Target, a DUF3168 domain-containing protein from Actinomyces sp.: MNAITQTRKLVQSRLREAELRAVDYEPDRLSTPQVVIGAGSPYLQQGETFSTDTLNLRLVCIAQNGPDYQVQRDIDEMIIKVTDVLAGIPQVQTYQVNAPMTLVAENFTAPAVEITTTITIERT

Starting antibody Fv, with its heavy and light chains each numbered sequentially: VH: EVQLLESGPGLVKPSQTLSLTCTVSGGSISSGGSLWSWIRQHPGKGLEWIGYISYSGRTHYNPSLKSRVAMSVDTSKNQFSLTLSSVTAADTAVYYCARLHSLEIGNMIWGQGTLVTVSS VL: DIQMTQSPSSLSASVGDRVTIACRASQSGFANLNWYQQKPGKAPKLLIYAISNLQSGVPSRFSGSGSGTDFTLTISSVRPEDFATYFCQQLYGYQLTFGQGTKVDIK

Folding the sequences together gives this model.
């Protein structure tokens, strides 16, 4: 299992331990609530040393619809849970929380937030 | 990468039906996750969203055009289409097809556009 | 219904000028507010998504800001290739709405 896959699985596992419905790669069908782990842009960059690279991931955090006040609280709770998970992973260099927005899927719309993260990976 | 190309007649007479097709390459409509869109731009004016269609045929239309618009998808040809009935000179515009991907937030891929002129 | 109002509708600028373009939405929503650049005969090109995020490959002289219903696109130092028409765009529910555009001409 390559270093990119190992890192994505690590992130997924830690999100699931925090009781988030995390899926790796785009699922066939979106659901709510859910965290989708996708590729960032740029996806992979050469690291500061010969043995490391920098992996960029996009976490699309999709909340469940509801009354506006509950949605705002649910989004904020997802942000805290996800960023706490990322802060607890030593290889994570940074993360950024973009403004909450409406995700538009084929059959529904839902509140969402994009969290980007930069992670150091080791080459083997 | 996904690419989109509009095709159809460049000239349509008033009261007739305008028909356009968008051919998708470098990706598949049937894979889902996207809303396939038509957007038009009137001469010297701004952009107007016409509608979306999903791979399953579910549609969302601009309310101002809903009574005249129909969209369809043919996943076997990797195409989606627009019809606009009862056209007038006000429907003269450049018509773009575009893809809105649900998880690529903010990212819309556009075709090159095709001019449709409504004239006698 | 949802309307987007841009100001000004046109402006003239010299290379090196700071340019600001305002956009006002009739509806407040989440941050589904984008900025596009369009040159004659070309499709719109995404510059900024979700109010302030630069699209990959877009120069850092472009920036976006705002909240609620009031948004701004800024070009910190205009370059010759920046003379174009700029559109704001909001997605509210399934509805895409565009501003009427701001033409930026060379002085």
């Amino acid at each position: 299992m390559n270093a990119i896959t190992q890192t994505r699985k690590l992130v997924q596992s830690r999100l699931r331990e925090a009781e988030l419905r995390a899926v790796d790669y785009e699922p066939d069908r979106l659901s709510t609530p859910q965290v989708v782990i996708g590729a960032g842009s740029p996806y992979l960059q050469q690291g500061e040393t010969f043995s490391t690279d920098t992996l960029n991931l996009r976490l699309v955090c999709i909340a469940q619809n509801g009354p506006d006040y509950q949605v705002q609280r649910d989004i904020d709770e997802m942000i805290i849970k996800v960023t706490d998970v990322l802060a607890g992973i030593p290889q994570v260099q940074t993360y950024q929380v973009n403004a909450p927005m409406t995700l538009v899927a084929e059959n529904f719309t839902a509140p969402a937030v994009e969290i980007t993260t930069t992670i150091t990976i080791e080459r083997t | 990468e996904v690419q989109l190309l509009e095709s159809g007649p460049g000239l349509v007479k008033p009261s007739q039906t305008l028909s356009l097709t968008c051919t998708v390459s470098g990706g598949s409509i049937s894979s889902g996750g996207s809303l396939w869109s038509w957007i038009r731009q009137h001469p010297g004016k701004g952009l107007e969203w016409i509608g979306y269609i999903s791979y399953s045929g579910r549609t969302h239309y601009n309310p101002s055009l809903k009574s005249r618009v129909a969209m369809s998808v043919d996943t076997s040809k990797n195409q989606f289409s627009l019809t606009l009935s009862s056209v007038t000179a006000a429907d003269t515009a450049v018509y773009y097809c575009a893809r809105l991907h649900s998880l690529e937030i903010g990212n819309m891929i556009w075709g090159q556009g095709t001019l449709v002129t409504v004239s006698s | 219904d949802i309307q987007m109002t841009q100001s000004p509708s046109s402006l003239s600028a010299s290379v090196g000028d700071r340019v600001t373009i305002a956009c006002r939405a009739s509806q407040s929503g989440f941050a589904n507010l984008n900025w596009y650049q369009q040159k004659p005969g070309k499709a719109p090109k995404l510059l900024i998504y979700a109010i302030s995020n630069l699209q990959s490959g877009v120069p850092s002289r472009f920036s976006g800001s705002g909240s609620g219903t009031d948004f701004t696109l800024t070009i910190s130092s205009v370059r010759p290739e920046d003379f174009a028409t700029y559109f704001c765009q909001q997605l509210y529910g399934y509805q895409l709405t565009f501003g009427q555009g701001t033409k930026v001409d060379i002085k």

All structures and binding outcomes here are computed predictions, and none comes from an experiment.

## Mutant 1

Is the variant with heavy Arg58Leu, light Asn32Asp and light Gly93Leu predicted to bind worse than the starting design?

Yes, far worse, so the starting design remains the incumbent. Heavy Arg58 originally hydrogen-bonds to target Asn107, light Asn32 bonds to the backbone of target Thr102, and light Gly93 grazes target Val104 and Thr109. The mutant cannot be placed reliably on the target, so lost bonds, an awkward charge and crowding are only possible explanations.

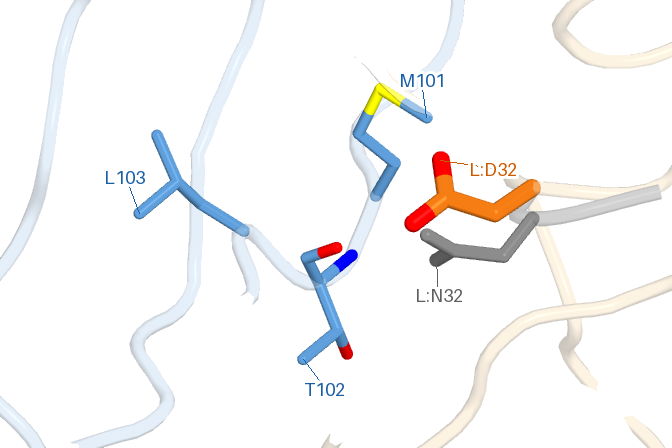
Light Asn32Asp is laid onto the starting pose, with the old side chain gray, the new one orange, and target Met101, Thr102 and Leu103 blue. In every panel, a dashed line is a polar contact in that particular model; some don't hold up in repeat predictions, and the text doesn't count them.

## Mutant 2

How does predicted affinity change with heavy Ile105Phe?

Predicted affinity rises, and this mutant becomes the incumbent. Isoleucine at this CDR-H3 position reaches only target Met101, whereas phenylalanine also meets target Val60, Leu103 and Ala112. The larger ring probably covers this hydrophobic patch more fully, outweighing the loss of the hydrogen bond between heavy Arg58 and target Asn107.

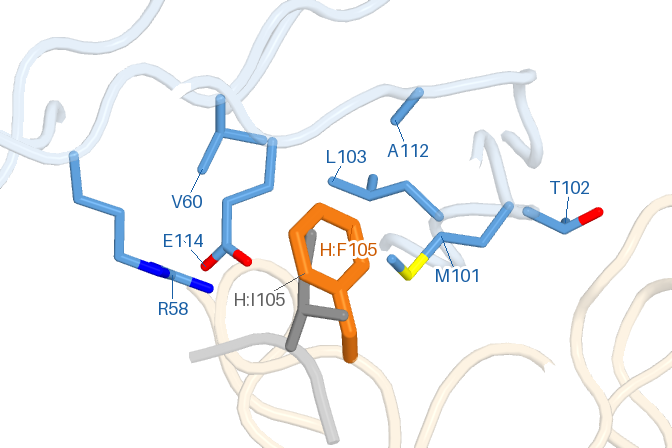
Heavy Ile105Phe is shown with target Val60, Met101, Leu103 and Ala112.

## Mutant 3

Up, down, or flat: predicted binding after heavy Leu103Trp?

Sharply down, and the incumbent stays. Leucine in CDR-H3 rests against target Glu26, Leu30, Val36 and Val60. Tryptophan gives up target Leu30 but reaches others, including Pro27, Ile62 and Phe108. Meanwhile, heavy His101 loses its hydrogen bond to target Glu26, and heavy Ser102 its bond to the target Val104 backbone. The bulky ring seems to gain contact by disturbing its neighbors.

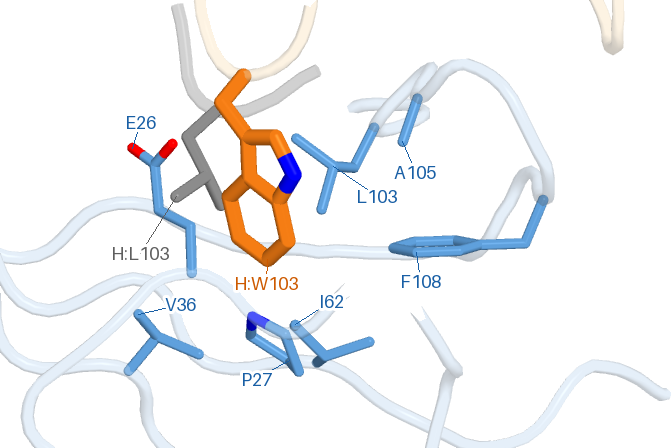
Heavy Leu103Trp is shown with target Glu26, Pro27, Val36, Ile62 and Phe108.

## Mutant 4

Is the variant with heavy Tyr55His, light Asn32Gly and light Tyr92Arg expected to bind worse?

No, it is predicted to bind better, and all three substitutions are carried forward. In CDR-L1, light Gly32 trades asparagine's contacts with target Met101 and Thr102 for a backbone-to-backbone hydrogen bond with target Pro100. Removing the side chain may let the main chains approach. Heavy His55 loses tyrosine's bond to target Arg29, and light position 92 makes no lasting contact either way. No single substitution can be credited.

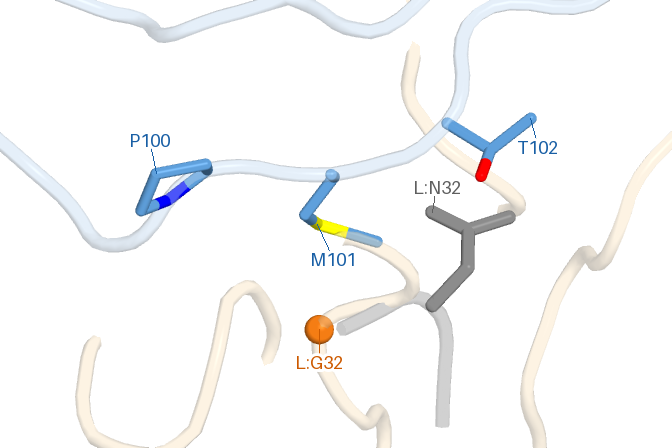
Light Asn32Gly is shown with target Pro100, Met101 and Thr102.

## Mutant 5

What happens to predicted affinity with heavy Leu103Val, light Phe30Trp and light Gly32His?

Predicted affinity falls steeply, and the mutant is dropped. The shorter heavy Val103 loses target Val60 and a backbone hydrogen bond to target Arg58. Light Trp30 adds contact with target Ile75 and Met101 but loses its backbone bond to Thr102. Light His32 leans on target Met101 instead of bonding to Pro100. The added bulk apparently cannot make up for these main-chain bonds.

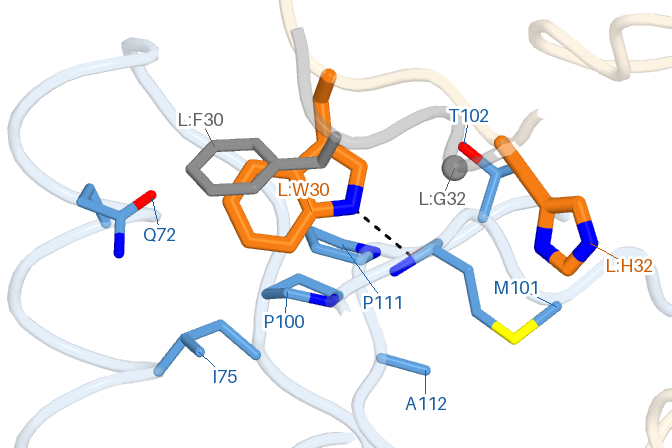
Light Phe30Trp and Gly32His are shown with target Gln72, Ile75, Pro100, Met101 and Thr102.

## Mutant 6

Does predicted binding go up, go down or stay flat after heavy His55Tyr, His60Asn and Phe105Ile?

It goes far down, so nothing is kept. Heavy Ile105 retains target Met101 but lets go of Val60, Ala112 and Glu114. Heavy Asn60 loses histidine's bond to the target Glu106 backbone, while heavy position 55 only skims that glutamate either way. Given mutant 2, removing the phenylalanine probably explains part of the decline.

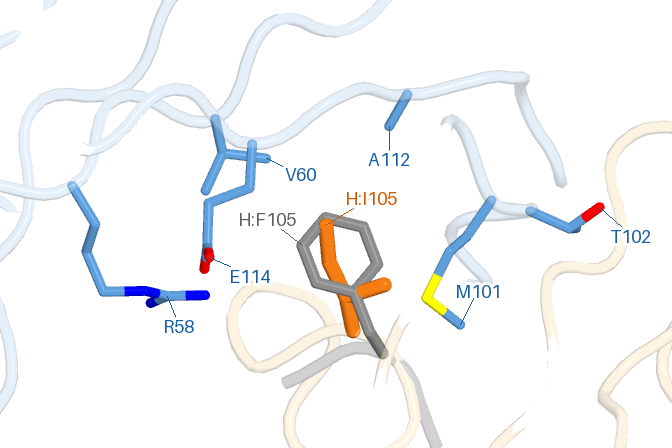
Heavy Phe105Ile is shown with target Val60, Met101, Ala112 and Glu114.

## Mutant 7

Is the light Tyr94Arg variant predicted to bind worse?

Yes, worse, and tyrosine stays. Its ring in CDR-L3 lies against target Val104, Phe108 and Thr109. Arginine preserves a hydrogen bond to the target Phe108 backbone and adds one to Ala105, but stays packed only against Thr109. This suggests that covering the largely nonpolar patch matters more than adding a polar bond.

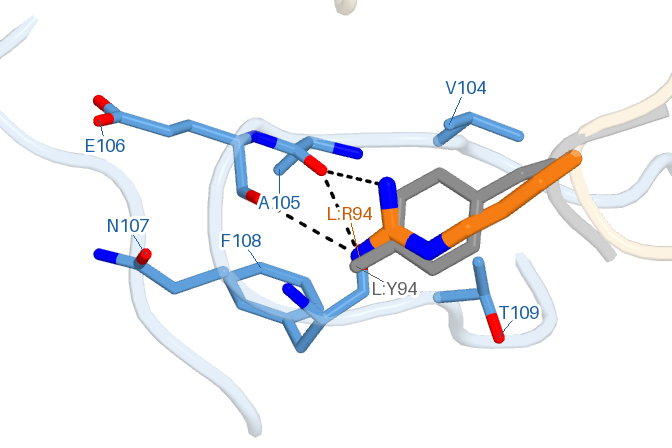
Light Tyr94Arg is shown with target Val104, Ala105, Phe108 and Thr109.

## Mutant 8

What change in predicted affinity follows heavy Ser54Arg?

Predicted affinity falls a long way, and serine is retained. Serine in CDR-H2 sits against target Glu106, and arginine keeps that contact while bonding to its backbone. No salt bridge appears, however, and heavy Ser56 and Arg58 both lose their hydrogen bonds to the glutamate. Despite its complementary charge, the long side chain probably crowds an existing network.

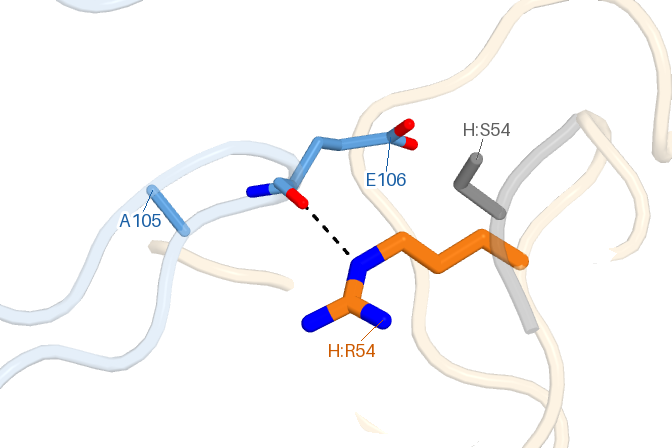
Heavy Ser54Arg is shown with target Ala105 and Glu106.

## Mutant 9

Up, down, or flat: modelled binding after heavy His101Leu, heavy Leu103Tyr and light Tyr94Thr?

Down, leaving the incumbent in place. Heavy Leu101 cannot reproduce histidine's hydrogen bond to target Glu26. Heavy Tyr103 gains target Val36 and a backbone bond with Val104 but loses Leu30 and Val60, and light Thr94 merely brushes target Thr109. The whole pose shifts, with CDR-H2 contacts moving from target Glu106 to Asn107, so the cause is hard to localize.

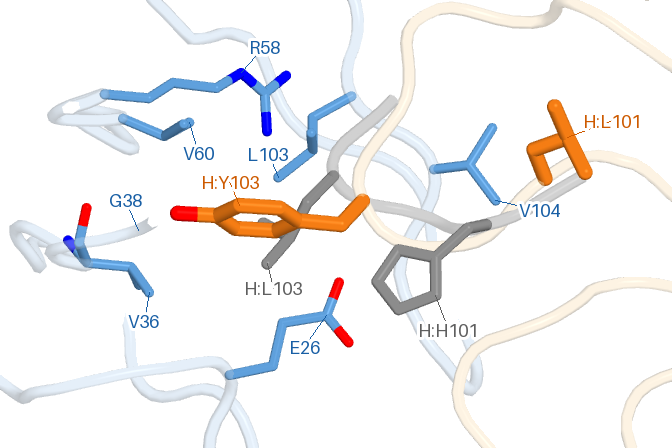
Heavy Leu103Tyr and His101Leu are shown with target Glu26, Val36, Arg58, Val60 and Val104.

## Mutant 10

Is the variant with heavy Ser56His, light Ala31Val and light Tyr94Phe expected to bind worse?

No, predicted binding is about equal, and the incumbent stays. Light Phe94 loses the hydrogen bond to the target Phe108 backbone but still covers Val104, Phe108 and Thr109. Heavy His56 keeps serine's bond to target Glu106, and light Val31 fits more closely against target Pro100 and Met101. Tyrosine's ring seems more important than its hydroxyl, although the other substitutions could mask a cost.

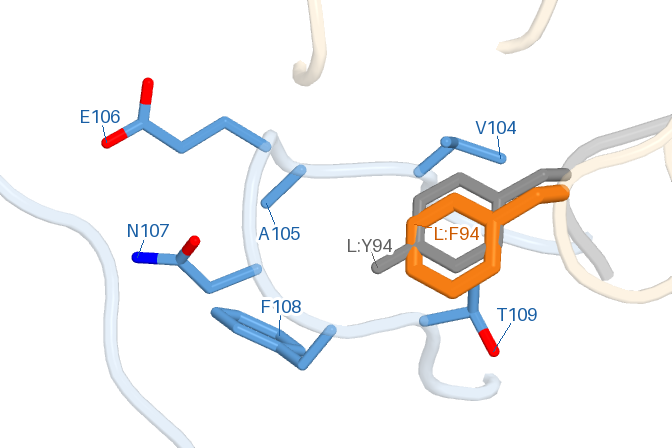
Light Tyr94Phe is shown with target Val104, Phe108 and Thr109.

## Mutant 11

How does predicted affinity respond to heavy Leu35Gly, heavy His101Tyr and light Ser56Trp?

Predicted affinity falls sharply, and none is kept. In the incumbent, heavy Leu35 touches target Val104, heavy His101 bonds to target Glu26, and light Ser56 just reaches target Ser41. No dependable pose emerges for the mutant. Removing a hydrophobic contact while enlarging a hydrogen-bonding residue could plausibly hurt, but the new contacts are unknown.

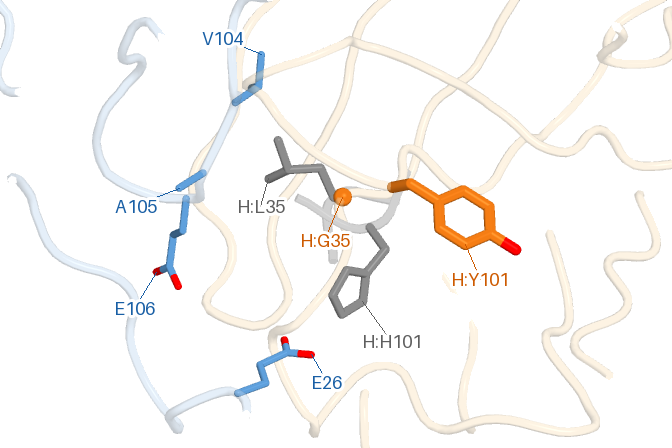
Heavy Leu35Gly and His101Tyr are laid onto the incumbent's pose beside target Glu26, Val104, Ala105 and Glu106.

## Mutant 12

Up, down, or flat: predicted binding after heavy Ser34Tyr?

Flat, and the substitution is not adopted. Neither side chain at this CDR-H1 position holds a steady contact with the target, which probably explains why the added ring makes little difference.

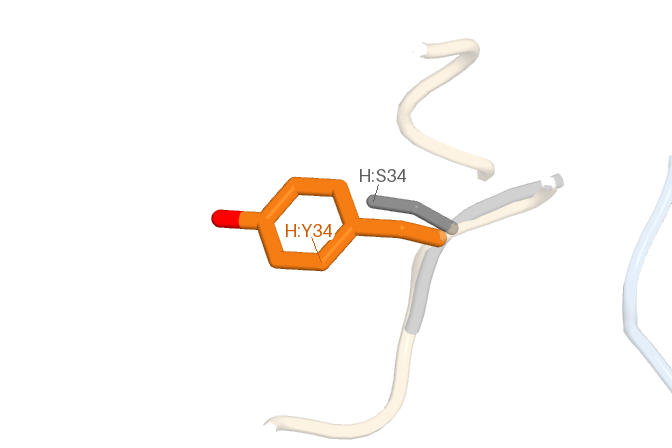
Heavy Ser34Tyr is shown with no target residue near enough to draw.

## Mutant 13

Is the variant with light Gly32Ile, Arg92Thr and Tyr94Asp predicted to bind worse?

Yes, much worse, so the incumbent stands. Light Ile32 touches target Met101 but loses the backbone bond with Pro100, and light position 92 remains out of steady contact. Light Asp94 gives up all of tyrosine's contacts. A short, charged side chain is probably a poor partner for target Val104 and Phe108, though its effect is not isolated.

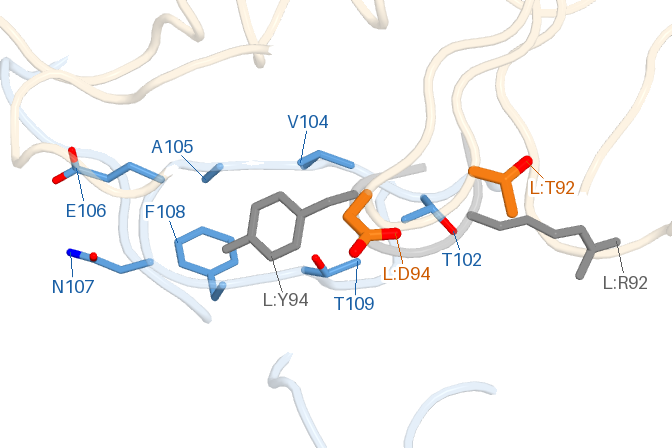
Light Tyr94Asp and Arg92Thr are shown with target Thr102, Val104, Phe108 and Thr109.

## Mutant 14

What do light Ala50Asp, Leu91Ser and Tyr94Glu do to predicted affinity?

Predicted affinity falls greatly, and the mutant is set aside. Light Asp50 in CDR-L2 meets target Ala99 instead of Met101. Light Ser91 loses leucine's hold on target Thr102 and Val104, and light Glu94 only grazes target Thr109. Together, these polar replacements probably strip hydrophobic cover from the target's strands.

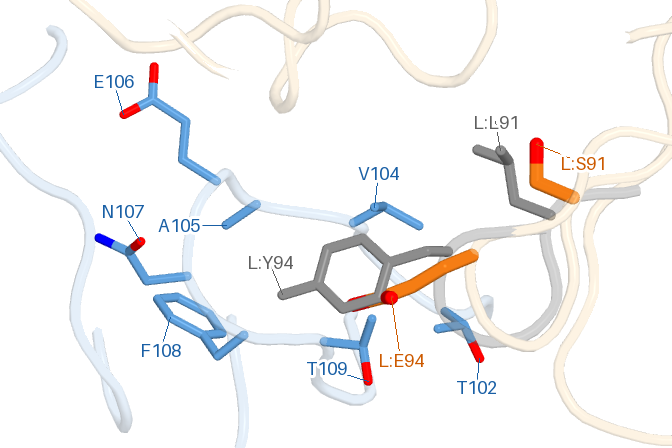
Light Tyr94Glu and Leu91Ser are shown with target Thr102, Val104, Phe108 and Thr109.

## Mutant 15

Up, down, or flat: computed binding after light Ala31Val, Leu91Ile and Leu96Phe?

Up, and all three join the incumbent. Light Val31 settles against target Pro100 and Met101, which alanine hardly reaches. Light Ile91 preserves leucine's contacts with target Thr102 and Val104, and light position 96 has no steady contact before or after. Elsewhere, light Phe30 loses its backbone bond with target Thr102. Valine may help, but it also appears in mutant 10 without a net gain, so the contacts do not fully explain this result.

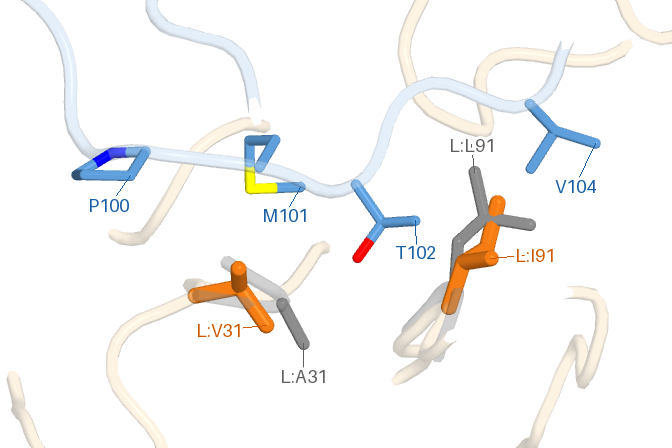
Light Leu91Ile and Ala31Val are shown with target Pro100, Met101, Thr102 and Val104.

## What the predictions favor

Mutant 15 is the best design overall and is predicted to bind far better than the start. It carries heavy Tyr55His and Ile105Phe with light Ala31Val, Asn32Gly, Leu91Ile, Tyr92Arg and Leu96Phe.

Final sequence: VH: EVQLLESGPGLVKPSQTLSLTCTVSGGSISSGGSLWSWIRQHPGKGLEWIGYISHSGRTHYNPSLKSRVAMSVDTSKNQFSLTLSSVTAADTAVYYCARLHSLEFGNMIWGQGTLVTVSS VL: DIQMTQSPSSLSASVGDRVTIACRASQSGFVGLNWYQQKPGKAPKLLIYAISNLQSGVPSRFSGSGSGTDFTLTISSVRPEDFATYFCQQIRGYQFTFGQGTKVDIK

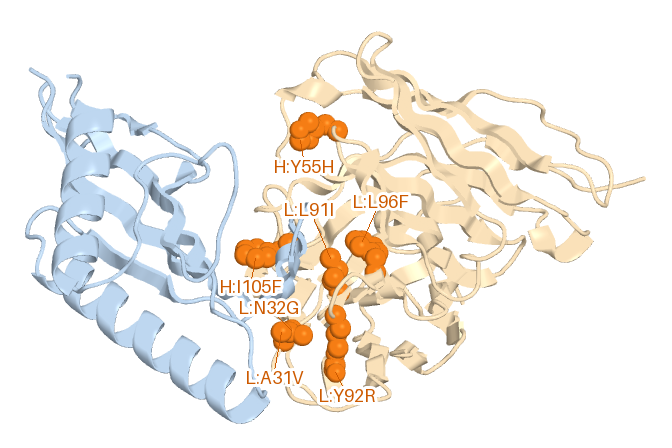
The final complex shows the target in pale blue and the binder in pale orange, with side chains that differ from the start as orange spheres.

The predictions favor well-fitted hydrophobic cover for the target's strands. The clearest cases are heavy Phe105 against target Val60, Met101 and Ala112, a medium-sized leucine at heavy 103, and an aromatic ring at light 94 over target Val104 and Phe108. Evidence from combined substitutions is less direct, but supports phenylalanine at light 30, a small nonpolar residue at light 31, glycine at light 32 and a branched hydrophobic residue at light 91.

Around this core, they favor preserving hydrogen bonds: heavy His101 to target Glu26, the main-chain bonds to target Pro100 and Thr102, and the CDR-H2 network around target Glu106, with a small serine at heavy 54. They disfavor charge at light 94, and bulk at heavy 54 or 103 that adds contacts at the expense of neighboring bonds.